# A minibinder against NifW from Hydrogenobacter

The binder covered a largely helical surface of the nitrogenase-stabilizing protein NifW from Hydrogenobacter, where a patch of leucine, valine and phenylalanine side chains was bordered by lysines and short loops. The starting design had 83 residues and met this surface with its helices 2 and 4.

Target sequence: MGILEELQRLKDAEDFFDYFGIDYDERVVKPYRLHILKKFSLYVKEIFESQKELDDEKLRIMLKEGLKKAYETFLTSNPIKERVFKVHKDTMPLRDDGKKV

Starting binder sequence: LLRKIRRLLRAAESGEEPPFDVGDRVLRALDEMEEEEFSPEEERRMRRIMARVLRILMNRARAEGDEYLYFFSRLIYLTVINQ

In silico complex, binder last:
């Protein structure tokens, strides 16, 4: 039974995570699921273009890694949080330098 | 952007362009649609055309037995039709 045939039954991002047995945070997946699927599609294209003939075992591994990478894009690089931290200036920082906080 | 999406439909219908490239251009059009502000009616129209593009690619993939193209096209289709 081919992995792509099995994947054709899946409808939502969560289904793909469950299929591959990937742990995920629903608070990330629910609001970003379309973005995750879009990013996953880009990795799928790269996988299919770089690998001309894959058996199902290798294909499963690479697709699982692609979905993990797509998901991790929205976990580990949240530039808004990083920019807010930098932009809001940790003025308070040390702050001992002039303020009693 | 609507003009670009209509060109993608013609490309899918003609079958002269590589279908993976057509699918990739739909992904780019989705990014452009998110970056610009369109009315809900304009977004629905663009999504309907993109959905038709992907259905053409899926039908072609099934007819040719190309399961890689089918999966790729279907994944984009799910992104286009879901909100």

All structures and changes in binding were computed, and none was measured. Each variant was made from the best design so far, the incumbent, and compared with it. Mutations always refer to the binder.

## Helix 4 and the hydrophobic patch

The first variant was L75Y+I76V. Binder L75 rested against target F16, F40, S41 and V44, while I76 only grazed S41. Per the model, the pair probably impaired recognition of the target severely. No reliable bound arrangement emerged. Tyrosine may have been too bulky for this site, although its effect could not be separated from that of I76V.

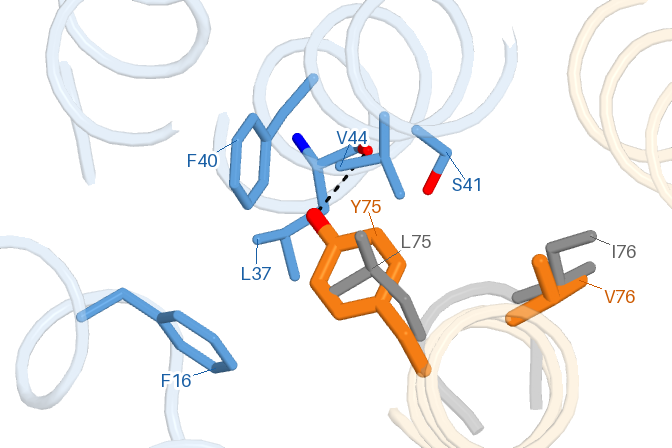
L75Y+I76V near target F16, F40, S41 and V44, with old side chains in gray, new ones in orange and target residues in blue. Dashes in these pictures mark polar contacts in a single prediction; the description keeps to bonds found in a majority of the models.

F72I+R74V replaced a ring lying against target K45 and F48, and an arginine hydrogen-bonded to the backbone of target Q8 and L10. Predicted binding was greatly diminished, and again the binder could not be placed with confidence. Valine cannot make those side-chain hydrogen bonds, and two β-branched residues may also have strained the helix.

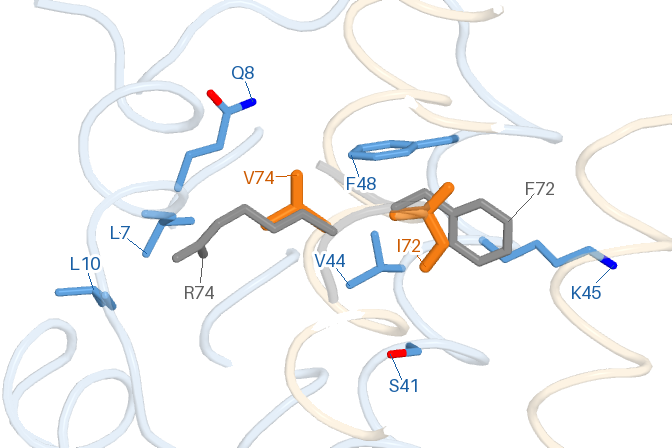
F72I+R74V with target Q8, L10, K45 and F48.

## Helix 2 and its neighbors on helix 4

D31Q+E34L neutralized the binder's salt bridges to target K38. Swapping in these residues was expected to leave a weaker binder. Q31 still hydrogen-bonded to K38 and the new leucine met the target's own L34, but neutral contacts apparently could not replace charge pairing.

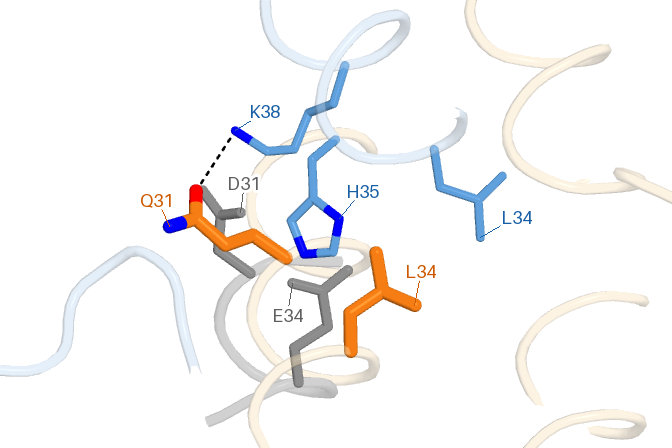
D31Q+E34L with target L34, H35 and K38.

F20Y+F71V altered two rings that touched target F48, with F71 also reaching target L4, L7, F16 and V44. For this variant, predicted binding deteriorated. Y20 added contact with target K45, while V71 gained L63 but lost L4, F16 and F48. The small valine probably left the hydrophobic patch underfilled.

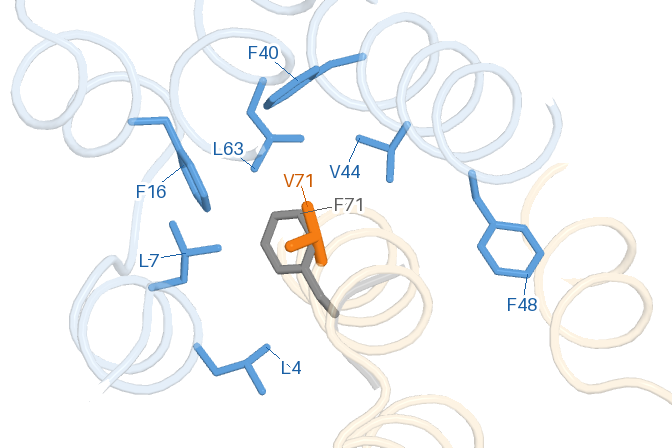
F71V with target L4, L7, F16, V44, F48 and L63.

F20Y+T79I paired the same tyrosine with a change at T79, which lay against target K38. The variant's computed affinity increased, and it became the incumbent. Y20 spanned target K45, F48 and E49, and I79 added target L37, a plausible partner for a larger nonpolar group. Neither mutation could be credited alone, but the result pointed to F71V as the liability in the previous variant.

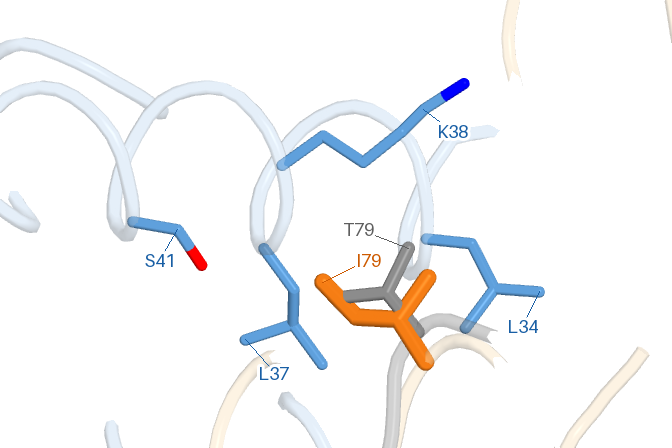
T79I with target L34, L37, K38 and S41.

## Position 74 and surrounding contacts

R74K+L75V shortened the residue bonded to the backbone of target Q8 and L10, and the leucine on target F16, F40 and S41. The variant was predicted to associate less readily than the incumbent. K74 kept only the bond to Q8, and V75 touched only S41. Either loss of reach could have been responsible.

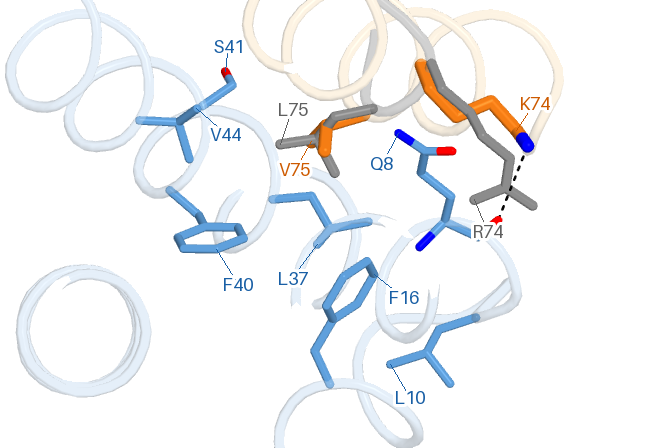
R74K+L75V with target Q8, L10, F16, F40 and S41.

D24E+R74Y changed an aspartate lying against target K45 and, again, the arginine at Q8 and L10. Per the model, these mutations probably enhanced recognition, and both were carried forward. E24 formed a salt bridge with K45 and touched target L42, presumably thanks to its extra methylene. Y74 retained the backbone hydrogen bonds, which evidently did not require a positive charge.

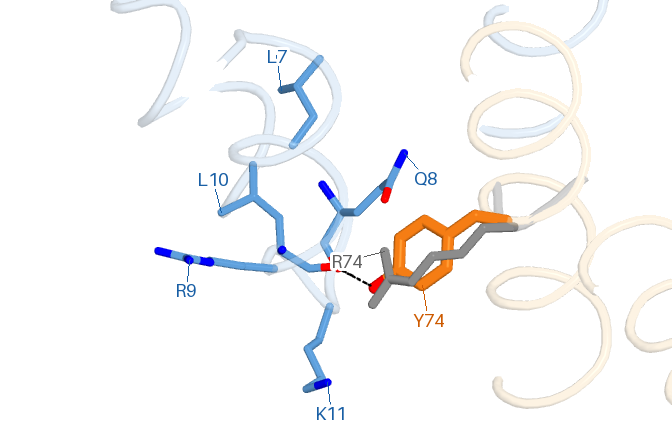
R74Y with target L7, Q8, R9, L10 and K11.

E24D+Y74E revisited both positions, where the incumbent paired with target K45 and bonded to the backbone of Q8 and L10. Modelled binding was sharply diminished. D24 lost the salt bridge and L42, E74 lost the hydrogen bonds, and binder L78 came away from target K11 and F16. Loosening both helices together may explain the size of the drop.

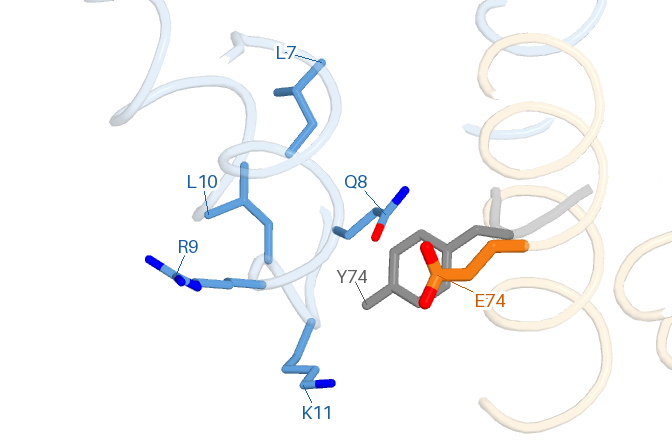
Y74E with target L7, Q8, R9, L10 and K11.

## The central side chains and the K38 edge

L27W+F71Q replaced a leucine on target K38 and L42, and the ring at the center of the hydrophobic patch. The substitutions were expected to leave a much weaker binder. W27 kept its neighbors and hydrogen-bonded to target S41, but Q71 lost F16 and V44, and binder Y20 left target F48 and E49. A polar amide among hydrocarbon side chains was a likely cause, and the tryptophan's bulk may have contributed.

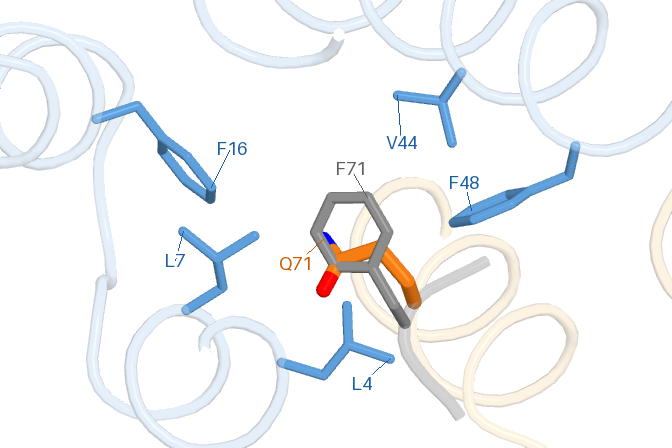
F71Q with target L4, L7, F16, V44 and F48, the old binder overlaid on the new pose.

D31N+E34M returned to the acids paired with target K38, of which E34 also hydrogen-bonded to target H35. Binding probably deteriorated, according to the calculation. N31 held a hydrogen bond to K38, whereas M34 made only glancing contact. As with D31Q+E34L, the result suggested that this lysine preferred a negatively charged partner.

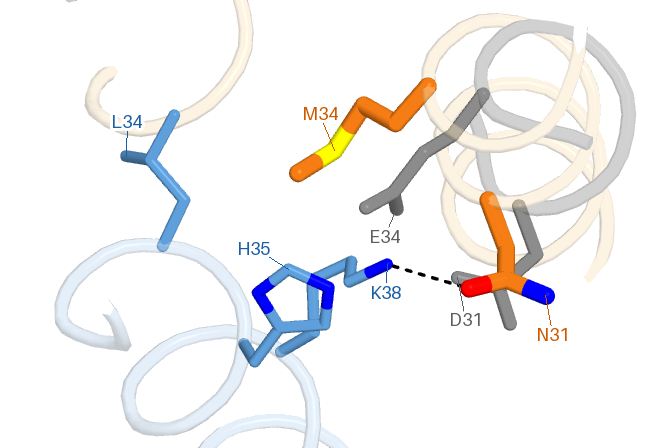
D31N+E34M with target L34, H35 and K38.

D31W+L75V changed one of those acids together with the leucine then touching target F16, F40 and V44. Predicted affinity decreased. W31 spread over target K38, L42 and V84 without a salt bridge, and V75 retained only F40. The added aromatic surface apparently did not offset the lost charge and thinner packing.

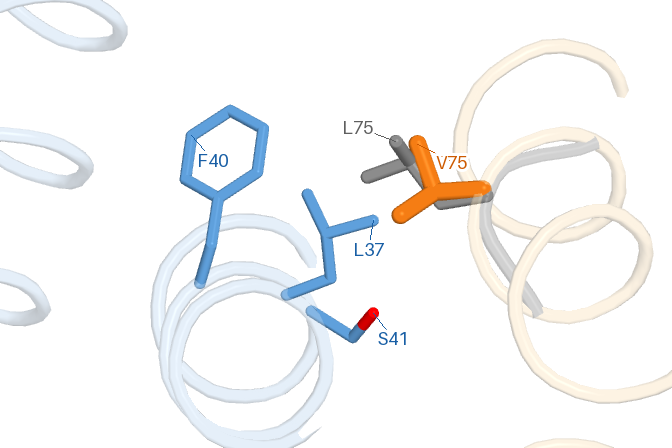
L75V with target L37, F40 and S41, the old binder overlaid on the new pose.

## The start of helix 4 and the region around Q8

Y70R+Y74E replaced the tyrosines flanking target Q8, including the one bonded to the target backbone. The variant was predicted to associate about as readily as the incumbent, which was retained. R70 hardly reached Q8, and E74 touched it without the hydrogen bonds. Those bonds thus seemed dispensable here. The earlier drop with E24D+Y74E may have owed much to E24D, or R70 may have compensated by pairing with E74 one turn away.

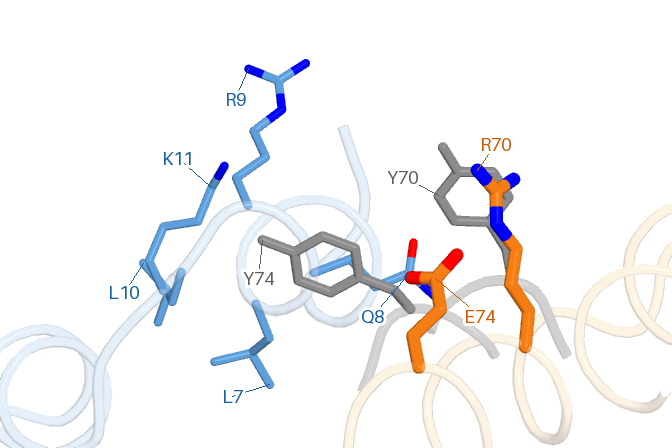
Y70R+Y74E with target Q8, R9, L10 and K11.

In Y68R+L78I, the original tyrosine touched target L4, F48 and L59 and bonded to the backbone of L54, while the leucine lay on target K11 and F16. Per the model, the pair probably left recognition intact, and it was not adopted. R68 kept F48 and bonded instead to the backbone of target Q51, while I78 kept only F16. Gains and losses may have balanced.

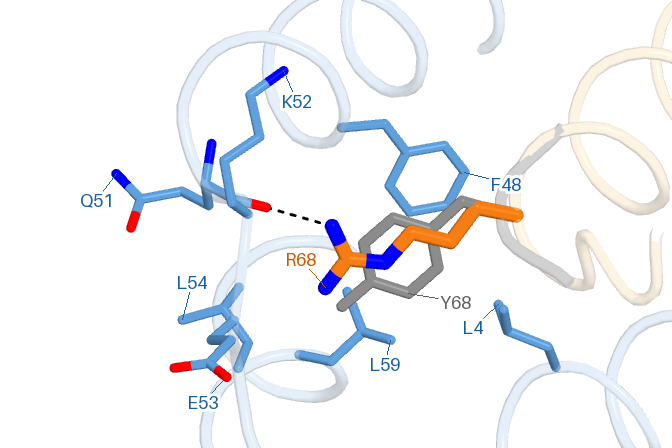
Y68R with target L4, F48, Q51, L54 and L59.

Y68R+Y70L combined the same arginine with replacement of the ring against target Q8. Predicted binding was enhanced, and this variant became the incumbent. R68 lay on F48 and bonded to the backbone of both Q51 and K52, as suits a long hydrogen-bond donor beside a loop, and L70 maintained contact with Q8. The difference from the previous variant could reflect Y70L, the retention of L78, or both.

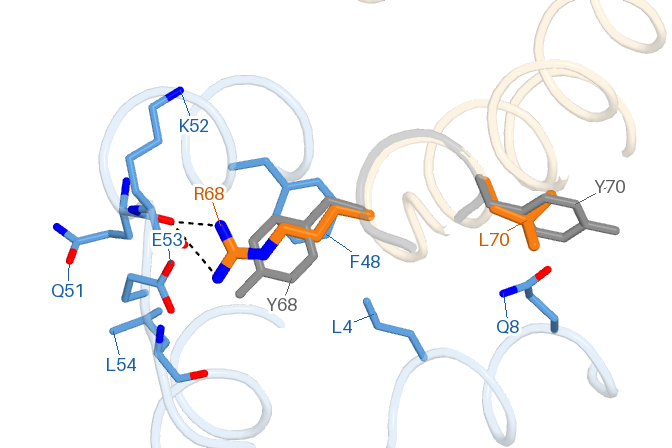
Y68R+Y70L with target Q8, F48, Q51 and K52.

E67A+F71L removed an acid close to the like-charged target E5 and changed the ring on target L4, L7, F16, V44 and F48. The pair was expected to leave a weaker binder. A67 touched L4, but L71 retained only L7 and F48. Any relief of repulsion was probably outweighed by poorer filling of the patch, even with a hydrophobic replacement.

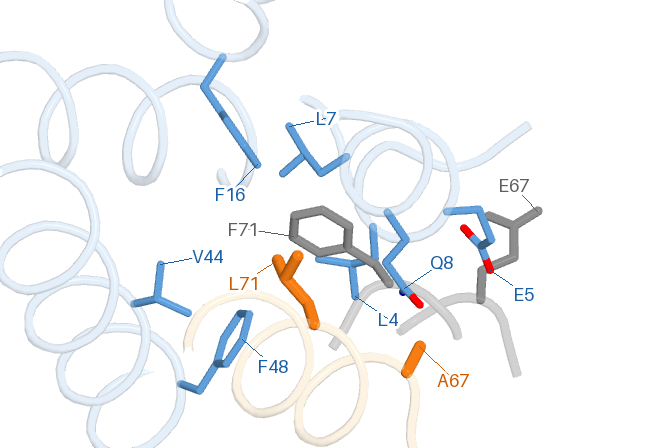
E67A+F71L with target L4, E5, L7, F16, V44 and F48.

## Outlying positions and the interface margins

F38H+R47L altered a binder loop residue and a position in helix 3, neither in steady contact with the target. For this variant, predicted binding improved, and both mutations were kept. The new residues made no steady contact either, so the contacts did not explain the gain. An effect on the binder's own fold was possible.

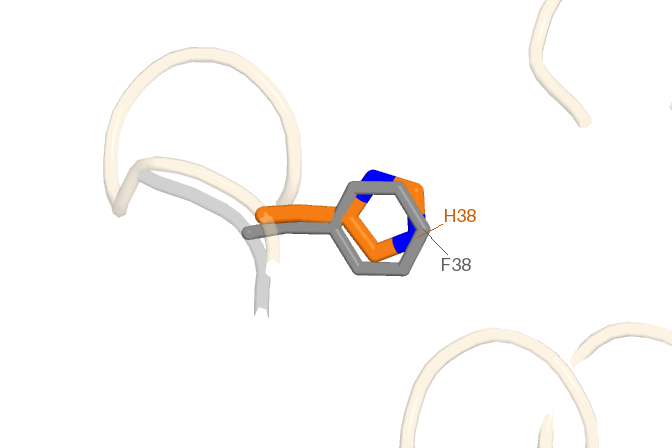
F38H, with no target residue close enough to be drawn.

E64Q+L70R changed another helix 3 residue away from the target, along with the leucine on target Q8. Computed affinity was roughly maintained, and the incumbent stayed. Q64 made no steady contact, while R70 lay against Q8 and hydrogen-bonded to it. At an exposed edge, such a bond may offer little advantage over one to water.

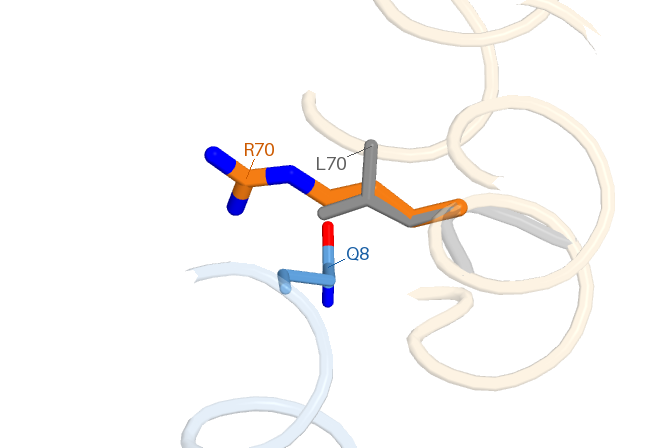
L70R with target Q8.

L27K+L78M replaced the leucines on target K38 and L42 and on target K11 and F16. The variant was predicted to associate less readily and was set aside. M78 preserved its contacts. K27 bonded to target S41 but lost L42, and binder E24 lost both L42 and its salt bridge to K45. A positive charge near the target's lysines was the likelier problem.

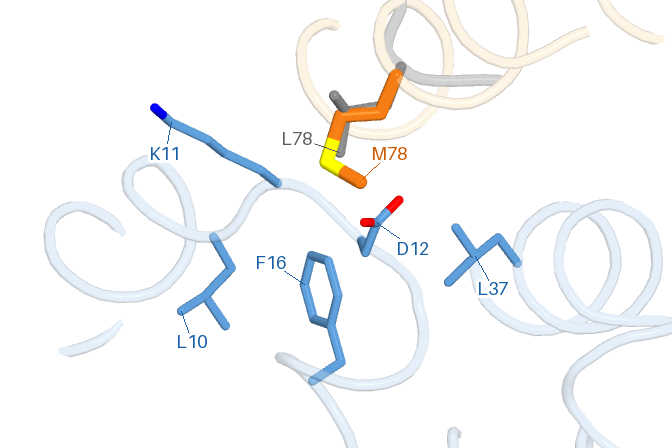
L78M with target L10, K11, F16 and L37.

Y20I+I79E changed the ring on target K45 and F48 and the isoleucine on target L37 and K38. Per the model, the pair probably impaired recognition. I20 no longer reached F48. E79 kept its neighbors and bonded to target S41, but formed no salt bridge with K38. The lost ring, a charge placed against L37, or both could account for the decline.

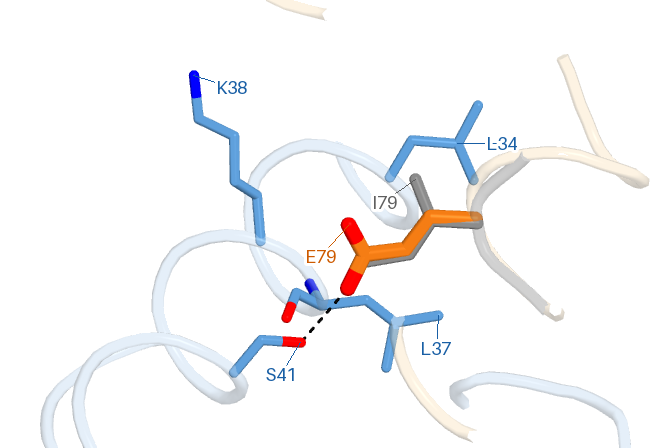
I79E with target L34, L37, K38 and S41.

## The complex as a whole

The best design was the incumbent established by F38H+R47L, which carried F20Y+D24E+F38H+R47L+Y68R+Y70L+R74Y+T79I relative to the start. It was predicted to bind far better than the starting design, with a confidently modelled interface.

Final binder sequence: LLRKIRRLLRAAESGEEPPYDVGERVLRALDEMEEEEHSPEEERRMLRIMARVLRILMNRARAEGDERLLFFSYLIYLIVINQ

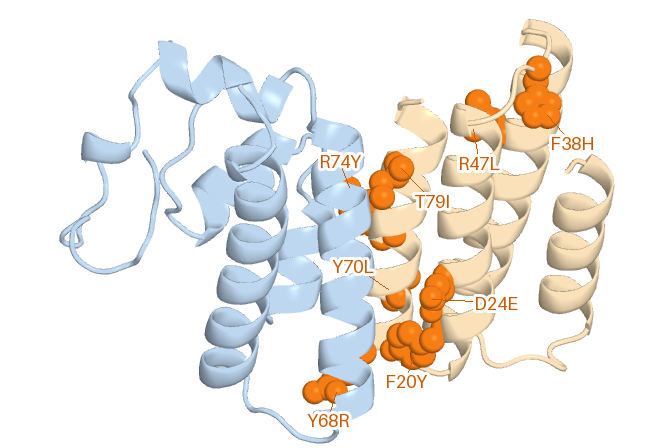
The final complex, with the target in pale blue, the binder in pale orange and side chains that differ from the start as orange spheres.

The predictions favored a hydrophobic center on binder helix 4. F71 spanned target L4, L7, F16, V44 and F48, and L75 covered F16 and F40, supported by F72, L78 and I79. Every variant that replaced F71 or L75 fared worse, although each carried a second mutation. On helix 2, the preferred residues were an aromatic at 20 against target F48, leucine at 27, and acids facing the target's lysines: E24, long enough to pair with K45, and D31 and E34 at K38.

At the rim, the best design used R68 and Y74 to donate hydrogen bonds to the target backbone, though both positions admitted alternatives, and position 70 accepted tyrosine, leucine or arginine. The predictions argued against shrinking or polarizing the side chain at 71, resizing L75, neutralizing the acids at K38, and placing charges at 27 or 79.